Student: One tryptophan stands out on the helical part of this target, a broad aromatic side chain among greasy neighbours. The target is an RloB-like protein from Bacillota, and the sequence may be one domain of it.
Target sequence: MKDVARSNNVYKHVWLVFDKDDFPAENFDHTVELCEAESTEETRYHPIWSNQCIELWFLLHFMFLQSDLHRDEYWPKLSECLKARNLGIYYKNRTDMFDILRPYMDDAIRNAKMLVEINTGRTPSKSAPGTMVHYLIRTLKPYL
Starting binder, 65 residues: MIEIFAAESNIYFKSKDLIIVVSADPNPKKYLKYKKPKKSKKFYFLSVILKYFLKLLLKIKEKLQ

Folding the sequences together gives this model.
């Protein structure tokens, strides 16, 4: 059986979802550039990144954020938002974040879009805070 | 047919002409040179990004069936 990559006509859309975390800025930007460079009329590669991490997407469900925070700073803010709504605290192994956040998803989409506008003209590594997750979510939302 | 599976540091959602790859590893060559990975039946050590999207993608699969 062939590798999917060797059969480029198999997938019209490839969505790649990942965090920047501590990945070097040049390497992070190169990943996004490669998605554009490798896209053809037959296959589009969509880089769905979060800078610095997915916890930004979680936090945008509750508030708009413009400050470039380190990943460790997101956890206390996220716990504060959850506690204010009687949803407990944020912790690494929490398995119900999708279910808890689902009612606030439209707010997250709006806030993520605002960050894209603010980051206009910046490379992905300099777009902190920033997340592309809402582009994937818009595509998937009719099935949620 | 919709298939959701874990392999290495990724969760894959495969449909007719669409694939979603959710990764705990931002290695660019891995995303562009998709190899058929060994599937895993174990999800209990997944990172939070993988856990979030797994729940989301399972909900979508449920609705489409």
């Amino acid at each position: 059986m062939k590798d999917v990559a060797r059969s480029n006509n198999v997938y019209k859309h490839v969505w790649l979802v990942f965090d920047k975390d501590d990945f070097p800025a040049e390497n992070f930007d190169h990943t996004v550039e490669l998605c554009e460079a490798e896209s053809t009329e037959e296959t589009r590669y969509h880089p769905i990144w979060s800078n610095q991490c997915i916890e930004l997407w979680f936090l945008l469900h509750f508030m708009f954020l413009q400050s470039d925070l380190h990943r460790d700073e997101y956890w206390p803010k996220l716990s504060e938002c959850l506690k204010a709504r009687n949803l407990g605290i944020y912790y690494k192994n929490r398995t119900d974040m999708f279910d808890i956040l689902r009612p606030y998803m439209d707010d997250a989409i709006r806030n993520a879009k605002m960050l894209v506008e603010i980051n206009t003209g910046r490379t992905p590594s300099k777009s902190a805070p920033g997340t592309m997750v809402h582009y994937l979510i818009r595509t998937l939302k009719p099935y949620l | 047919m919709i298939e959701i599976f874990a392999a290495e540091s990724n969760i894959y959602f495969k449909s007719k002409d669409l694939i979603i790859v959710v990764s705990a590893d931002p290695n660019p060559k891995k995303y562009l040179k998709y190899k058929k990975p060994k599937k895993s039946k174990k999800f209990y050590f997944l990172s939070v990004i993988l856990k979030y999207f797994l729940k989301l993608l399972l909900k979508i699969k449920e609705k489409l069936q």
That tryptophan is the target's Trp57. What meets it?

Tutor: The binder's Tyr52, on helix 1, packs on Trp57 and hydrogen-bonds to it, and also touches the target's Phe58, Met97 and Phe98. Further along that helix, Leu56 and Ile60 reach target residues such as Phe98, Leu140 and Leu144. The binder's strand 3 pairs its backbone with the target strand around His13 to Val17. Nobody has measured binding here: structures and outcomes alike come from a prediction model. Each step is judged against the reference, the best design so far, and only a change that ranks higher is carried forward.

Student: The first step is K33V, in a binder loop. What did Lys33 touch?

Tutor: Nothing steady on the target. The variant ranks far lower than the reference, which stays as it was. Val33 now packs on the target's Asp3, while binder Asp17 loses a backbone hydrogen bond with His13 and Leu18 loses Trp15. A greasy side chain beside an acid is a poor match, which may be part of the reason.

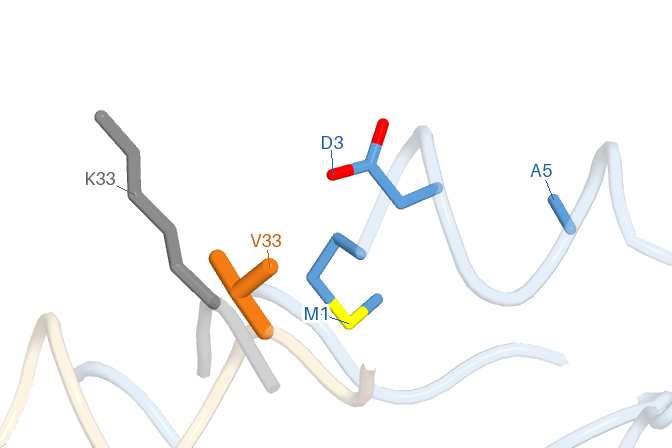
K33V in close-up, old side chain gray, new one orange, and target residues Met1, Asp3 and Ala5 blue. Only one of the repeated predictions is pictured each time, with dashes for its possible hydrogen bonds; a bond that most other predictions lack is treated as absent in the text.

Student: Next come K55S and I60V together, both on helix 1. Lys55 bonds to the backbone of the target's Thr95, packs on Phe98 and forms a salt bridge with Asp99; Ile60 packs on Leu140, Tyr143 and Leu144.

Tutor: Predicted binding is unchanged, so the reference stands. Ser55 keeps only Phe98, and Val60 keeps all three of its contacts. The salt bridge probably adds little, since losing it costs nothing visible here.

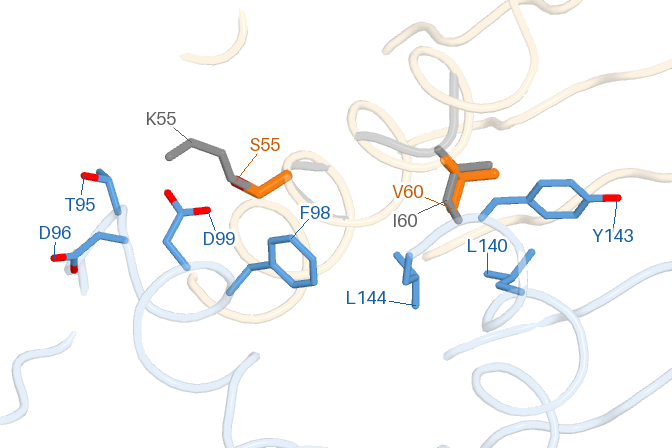
K55S and I60V with target residues Thr95, Asp96, Phe98, Asp99, Leu140, Tyr143 and Leu144.

Student: Then P26Y, in the loop after strand 3, where Pro26 packs on the target's Phe23.

Tutor: It underperforms the reference by a wide margin in silico. Tyr26 touches both Phe18 and Phe23 of the target, yet binder Asp17 loses its backbone bond with His13, and Leu18 and Ile19 lose packing on the target strand. Perhaps the loop needs proline's stiffness more than an extra aromatic contact.

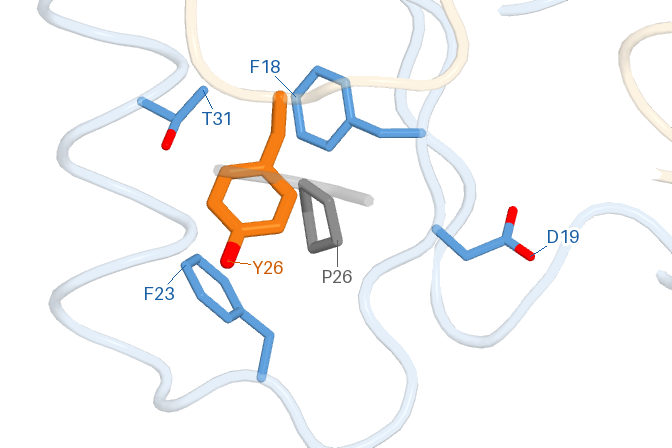
P26Y with target residues Phe18, Asp19, Phe23 and Thr31.

Student: The next step pairs V22D, on strand 3, with Y34K, in a loop. Val22 packs on the target's Val17; Tyr34 has no steady contact.

Tutor: The pair ranks far worse. Asp22 hardly meets Val17, though Lys34 finds Asn8, Asn9 and Tyr11 of the target. A charged acid facing a greasy valine is a likely cost, but the two changes were never separated.

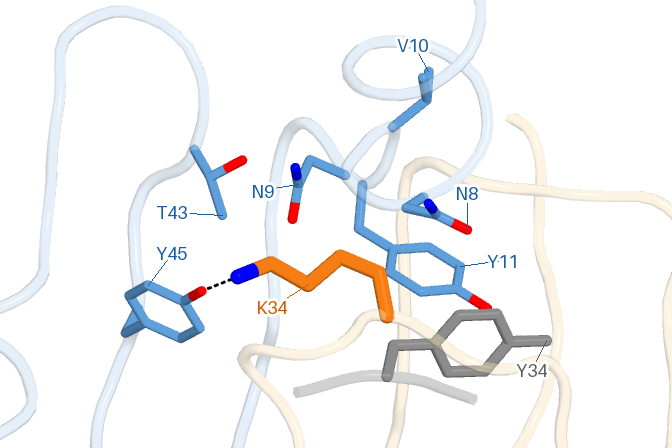
Y34K with target residues Asn8, Asn9, Val10, Tyr11, Thr43 and Tyr45.

Student: K36N is another loop change, and Lys36 has no steady contact with the target.

Tutor: This one ranks higher, so Asn36 is carried forward into a new reference. Asn36 itself only grazes the target's Asn8, but the whole pose shifts. Binder Tyr12 now packs on Tyr11, Leu18 on Leu140, and the backbone of Asp17 bonds to Tyr143 instead of pairing with Lys12 and His13. The contacts don't show why one loop residue does this.

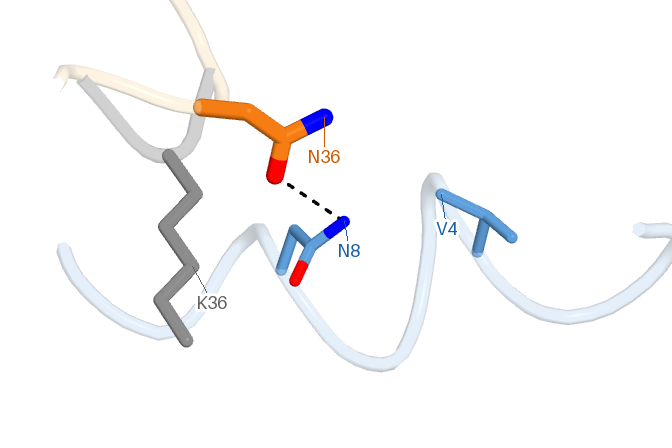
K36N with target residues Val4 and Asn8.

Student: From that reference, A24S and D25N come together at the end of strand 3. Ala24 grazes the target's Val17, and Asp25 grazes Leu16.

Tutor: Predicted binding is much reduced, and the reference stays. Ser24 still grazes Val17, Asn25 touches nothing steadily, and the new contacts to Tyr11 and Tyr143 disappear. Such faint direct contacts don't explain so large a drop.

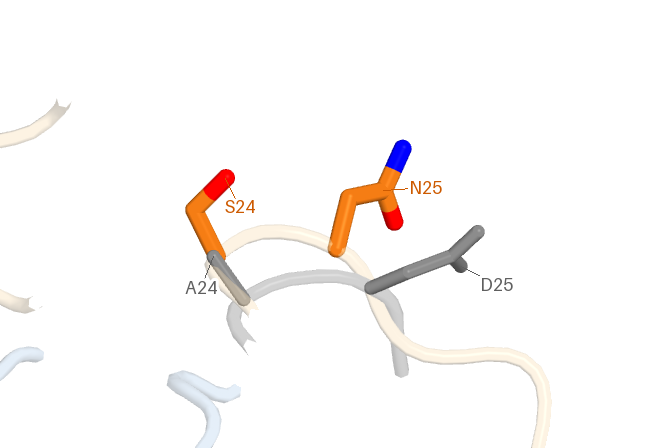
A24S and D25N, with no target residue close enough to be drawn.

Student: V21L sits on strand 3. Val21 packs on the target's Tyr11 and Val14 and pairs its backbone with His13 and Trp15.

Tutor: The variant ranks lower. Leu21 keeps every one of those contacts, but binder Ile19 loses Tyr11, Pro28 loses Glu38 and Tyr31 loses Val14. The larger side chain may unsettle its neighbours.

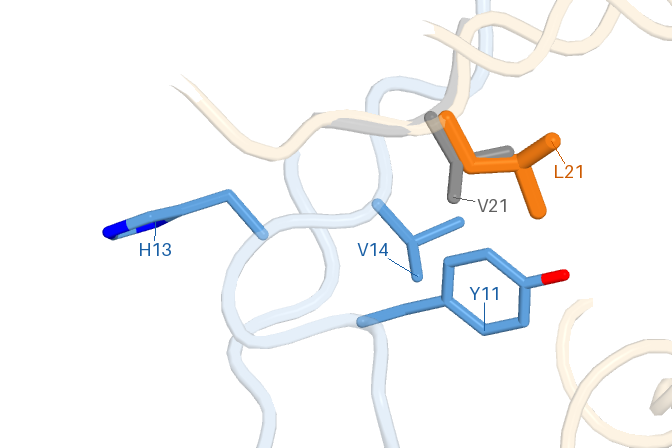
V21L with target residues Tyr11, His13 and Val14.

Student: What about P26V with K59I? In this reference Pro26 packs on the target's Phe18, while Lys59, on helix 1, packs on Phe98 and Leu144.

Tutor: Together they rank far worse. Val26 only grazes Phe23, whereas Ile59 keeps both contacts. The pose slides back, with Asp17 pairing again with Lys12 and His13. Losing proline's stiffness could matter here, as it could for P26Y, but K59I is not cleared of blame.

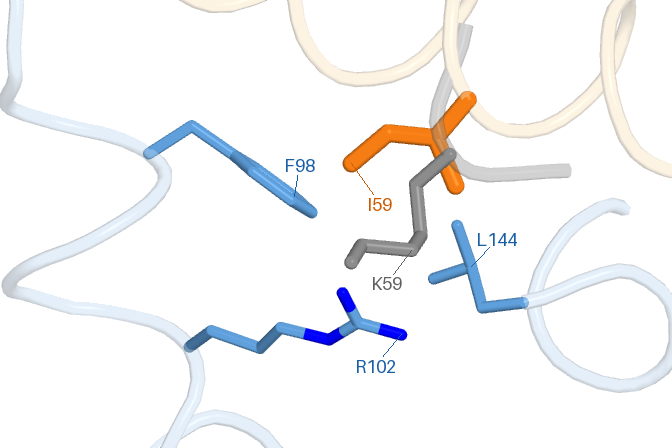
K59I with target residues Phe98, Arg102 and Leu144.

Student: The next step joins E3W, on strand 1, to L32F, in a loop. Glu3 is only just within reach of the target's Tyr11, and Leu32 of Glu38 and Tyr45.

Tutor: The double variant underperforms badly in silico. Trp3 gets no closer to Tyr11, and Phe32 has no steady contact. Nearby, Pro28 loses Glu38 and Tyr45, and Lys29 loses Glu38. That thinning fits the result, without saying which change causes it.

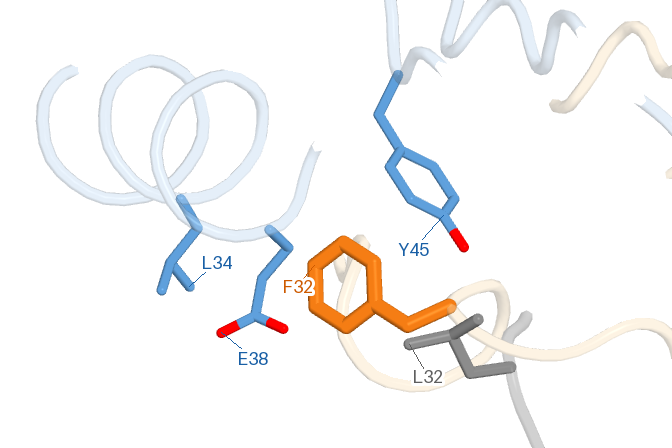
L32F with target residues Leu34, Glu38 and Tyr45.

Student: S47G and L56N come next. Ser47, in the loop before helix 1, grazes the target's Asn93; Leu56 packs on Phe98, Leu140 and Leu144.

Tutor: The pair ranks far lower, and the model can't place the binder with any confidence, so there are no new contacts to read. Putting polar asparagine among those greasy residues is the likelier problem, though S47G came along with it.

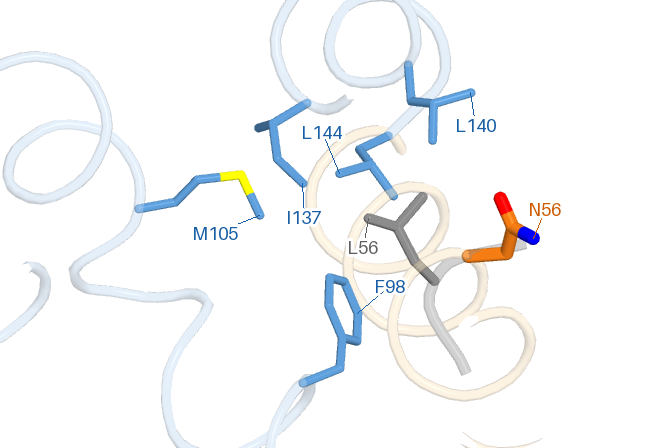
L56N, laid onto the earlier design's pose, with target residues Phe98, Met105, Ile137, Leu140 and Leu144.

Student: Now the tyrosine at Trp57: Y52E, together with L32M. Tyr52 also packs on the target's Phe58, Met97, Phe98 and Ile137, while Leu32 makes only faint contact.

Tutor: Predicted binding is again much reduced, and again the pose is too uncertain to interpret. Glutamate brings a negative charge and no aromatic ring to a largely greasy site, a plausible cause, although L32M isn't tested alone.

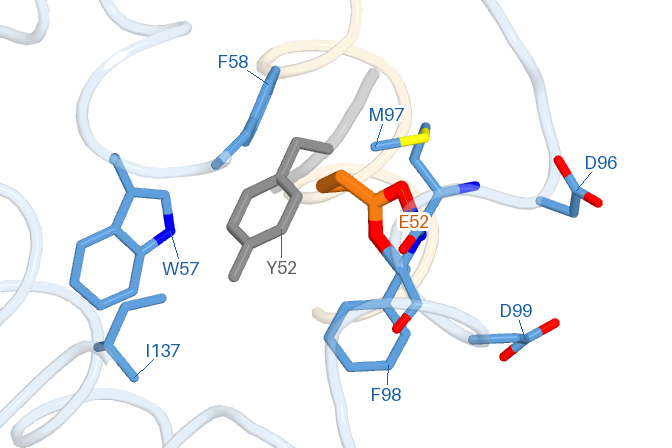
Y52E with target residues Trp57, Phe58, Asp96, Met97, Phe98, Asp99 and Ile137.

Student: V48I is a small change at the start of helix 1, where Val48 packs on the target's Phe58.

Tutor: It ranks worse. Ile48 still packs on Phe58; the losses are elsewhere, at Asp17 to Tyr143 and at Pro28 to Cys35 and Glu38. The added bulk may be slightly too much, but the local contacts don't prove it.

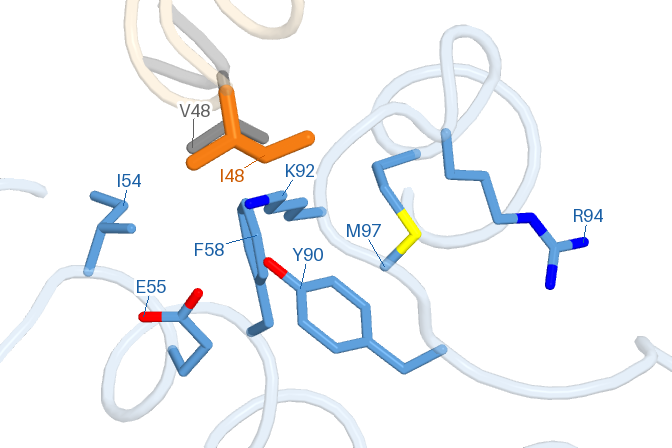
V48I with target residues Ile54, Glu55, Phe58, Tyr90, Lys92, Arg94 and Met97.

Student: D25G returns to the loop residue that grazes the target's Leu16, this time by itself.

Tutor: It ranks far lower. Gly25 even gains backbone pairing with Val17, while Asp17 loses Tyr143 and Leu18 loses Leu140. Both replacements at this position remove the acid's charge, so that charge may matter, perhaps within the binder itself.

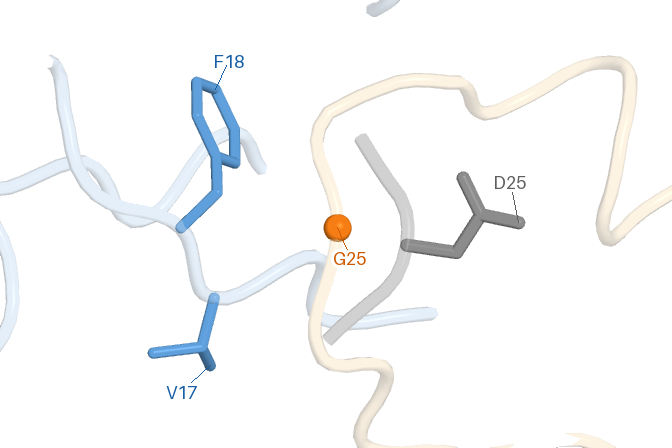
D25G with target residues Val17 and Phe18.

Student: L32F reappears, now with K59N. Leu32 has its faint contacts with Glu38 and Tyr45, and Lys59 packs on the target's Phe98 and Leu144.

Tutor: The pair ranks lower. Yet Phe32 now packs on Leu16, Leu34, Cys35, Glu38 and Tyr45, and Asn59 bonds to Arg102 while keeping Phe98. Asn59 does lose Leu144, perhaps because it is shorter. More contacts don't guarantee a better rank.

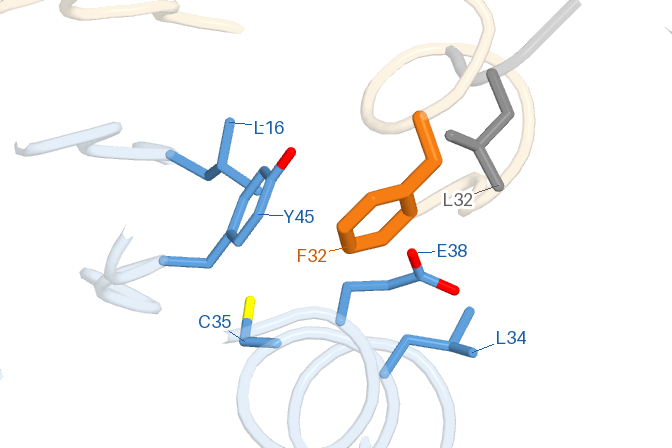
L32F with target residues Leu16, Leu34, Cys35, Glu38 and Tyr45.

Student: L32E comes with F53L, on helix 1. Phe53 packs on the target's Val17, Leu136, Ile137 and Leu140.

Tutor: Predicted binding is unchanged, and the reference stays. Glu32 has no steady contact and Leu53 keeps only Leu136, while Lys55 gains a bond to the backbone of Thr95. Leucine is still greasy, which may be enough at position 53.

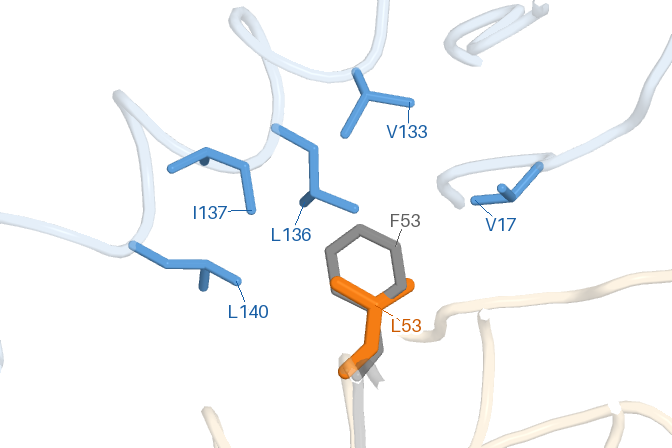
F53L with target residues Val17, Val133, Leu136, Ile137 and Leu140.

Student: K29Q and Y31N both fall in the loop. Lys29 packs on the target's Glu38, and Tyr31 on Val14 and Tyr45.

Tutor: The rank holds level with the reference. Gln29 moves to Leu34 and Asn31 touches nothing steadily, so the original contacts probably contribute little.

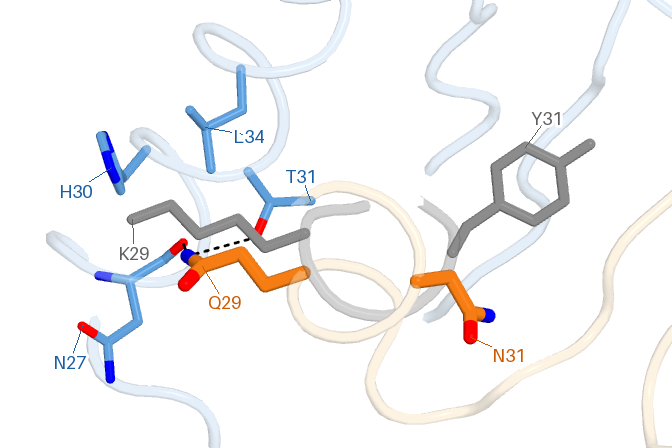
K29Q and Y31N with target residues Asn27, His30, Thr31 and Leu34.

Student: I49W puts a large aromatic on helix 1, where Ile49 packs on the target's Val17 and Ile54.

Tutor: It underperforms the reference in silico. Trp49 keeps Ile54 and gains Phe58 but loses Val17, and the pose shifts back towards Asp17 pairing with Lys12 and His13. Tryptophan is probably too bulky for this spot.

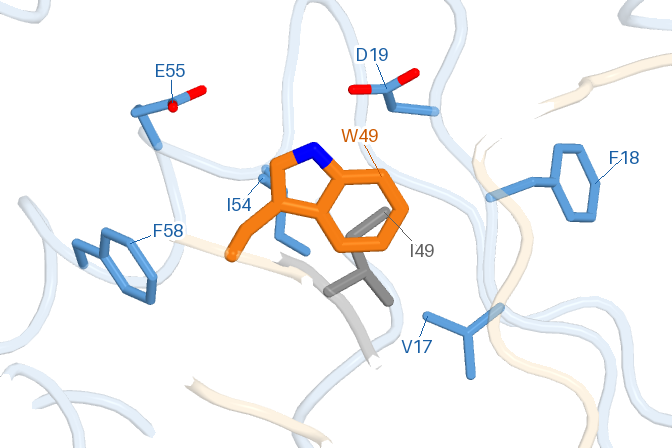
I49W with target residues Val17, Phe18, Asp19, Ile54, Glu55 and Phe58.

Student: L18F, on strand 3, is paired with K55S. Leu18 packs on the target's Leu140 and Tyr143; Lys55 packs on Phe98 and forms a salt bridge with Asp99.

Tutor: The pair outperforms the reference, so Phe18 and Ser55 are both carried forward. Phe18 packs on His13, Trp15 and Leu140, and Ser55 keeps Phe98. The pose shifts, and Ile19 gains backbone pairing with His13 and packing on Val14. An aromatic ring suits aromatic Trp15 and His13, a likely benefit, though L18F was never tried without K55S.

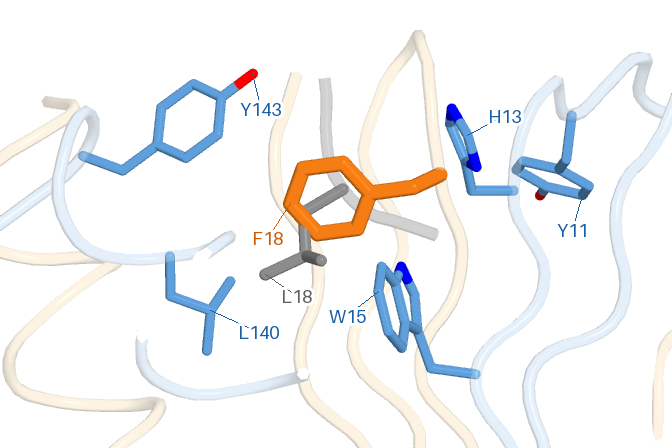
L18F with target residues Tyr11, His13, Trp15, Leu140 and Tyr143.

Student: So which design ends up best?

Tutor: The one carrying K36N, L18F and K55S, which ranks far better than the start, with a confidently predicted interface.
Final binder: MIEIFAAESNIYFKSKDFIIVVSADPNPKKYLKYKNPKKSKKFYFLSVILKYFLSLLLKIKEKLQ

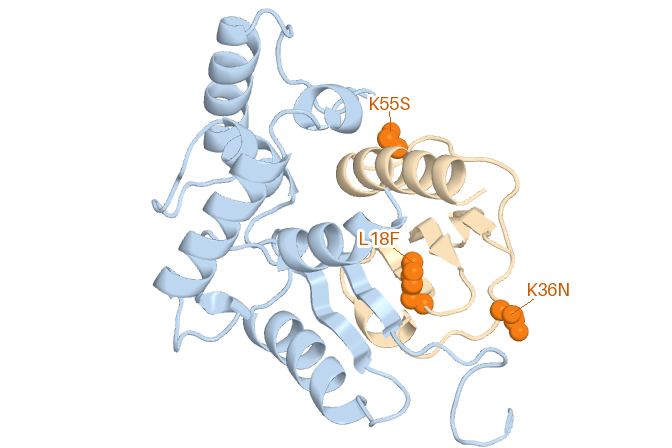
The whole final complex, target pale blue and binder pale orange, with the side chains that differ from the start as orange spheres.

Student: What does this target want from a binder?

Tutor: The predictions favor three things. First, a strand that pairs its backbone with target residues His13 to Val17, with phenylalanine probably welcome at 18 and valine better than leucine at 21. An acid at 22 is best avoided, though that evidence comes from a paired step.

Second, a greasy helix face. Tyr52 at Trp57 and Leu56 at Phe98 look important, though both were tested only alongside other changes. Valine at 48 and isoleucine at 49 are favored over the bulkier residues tried, while 53 and 60 seem to accept smaller greasy side chains. Serine is tolerated at 55, so the salt bridge to Asp99 looks dispensable.

Third, care in the loops. Keep Pro26, Asp25 and Lys33, which in the final model forms a salt bridge with the target's Glu38. Asparagine is favored at 36, for reasons the contacts don't reveal. Positions 29 and 31 look forgiving, and 32 remains unsettled because it never changed alone.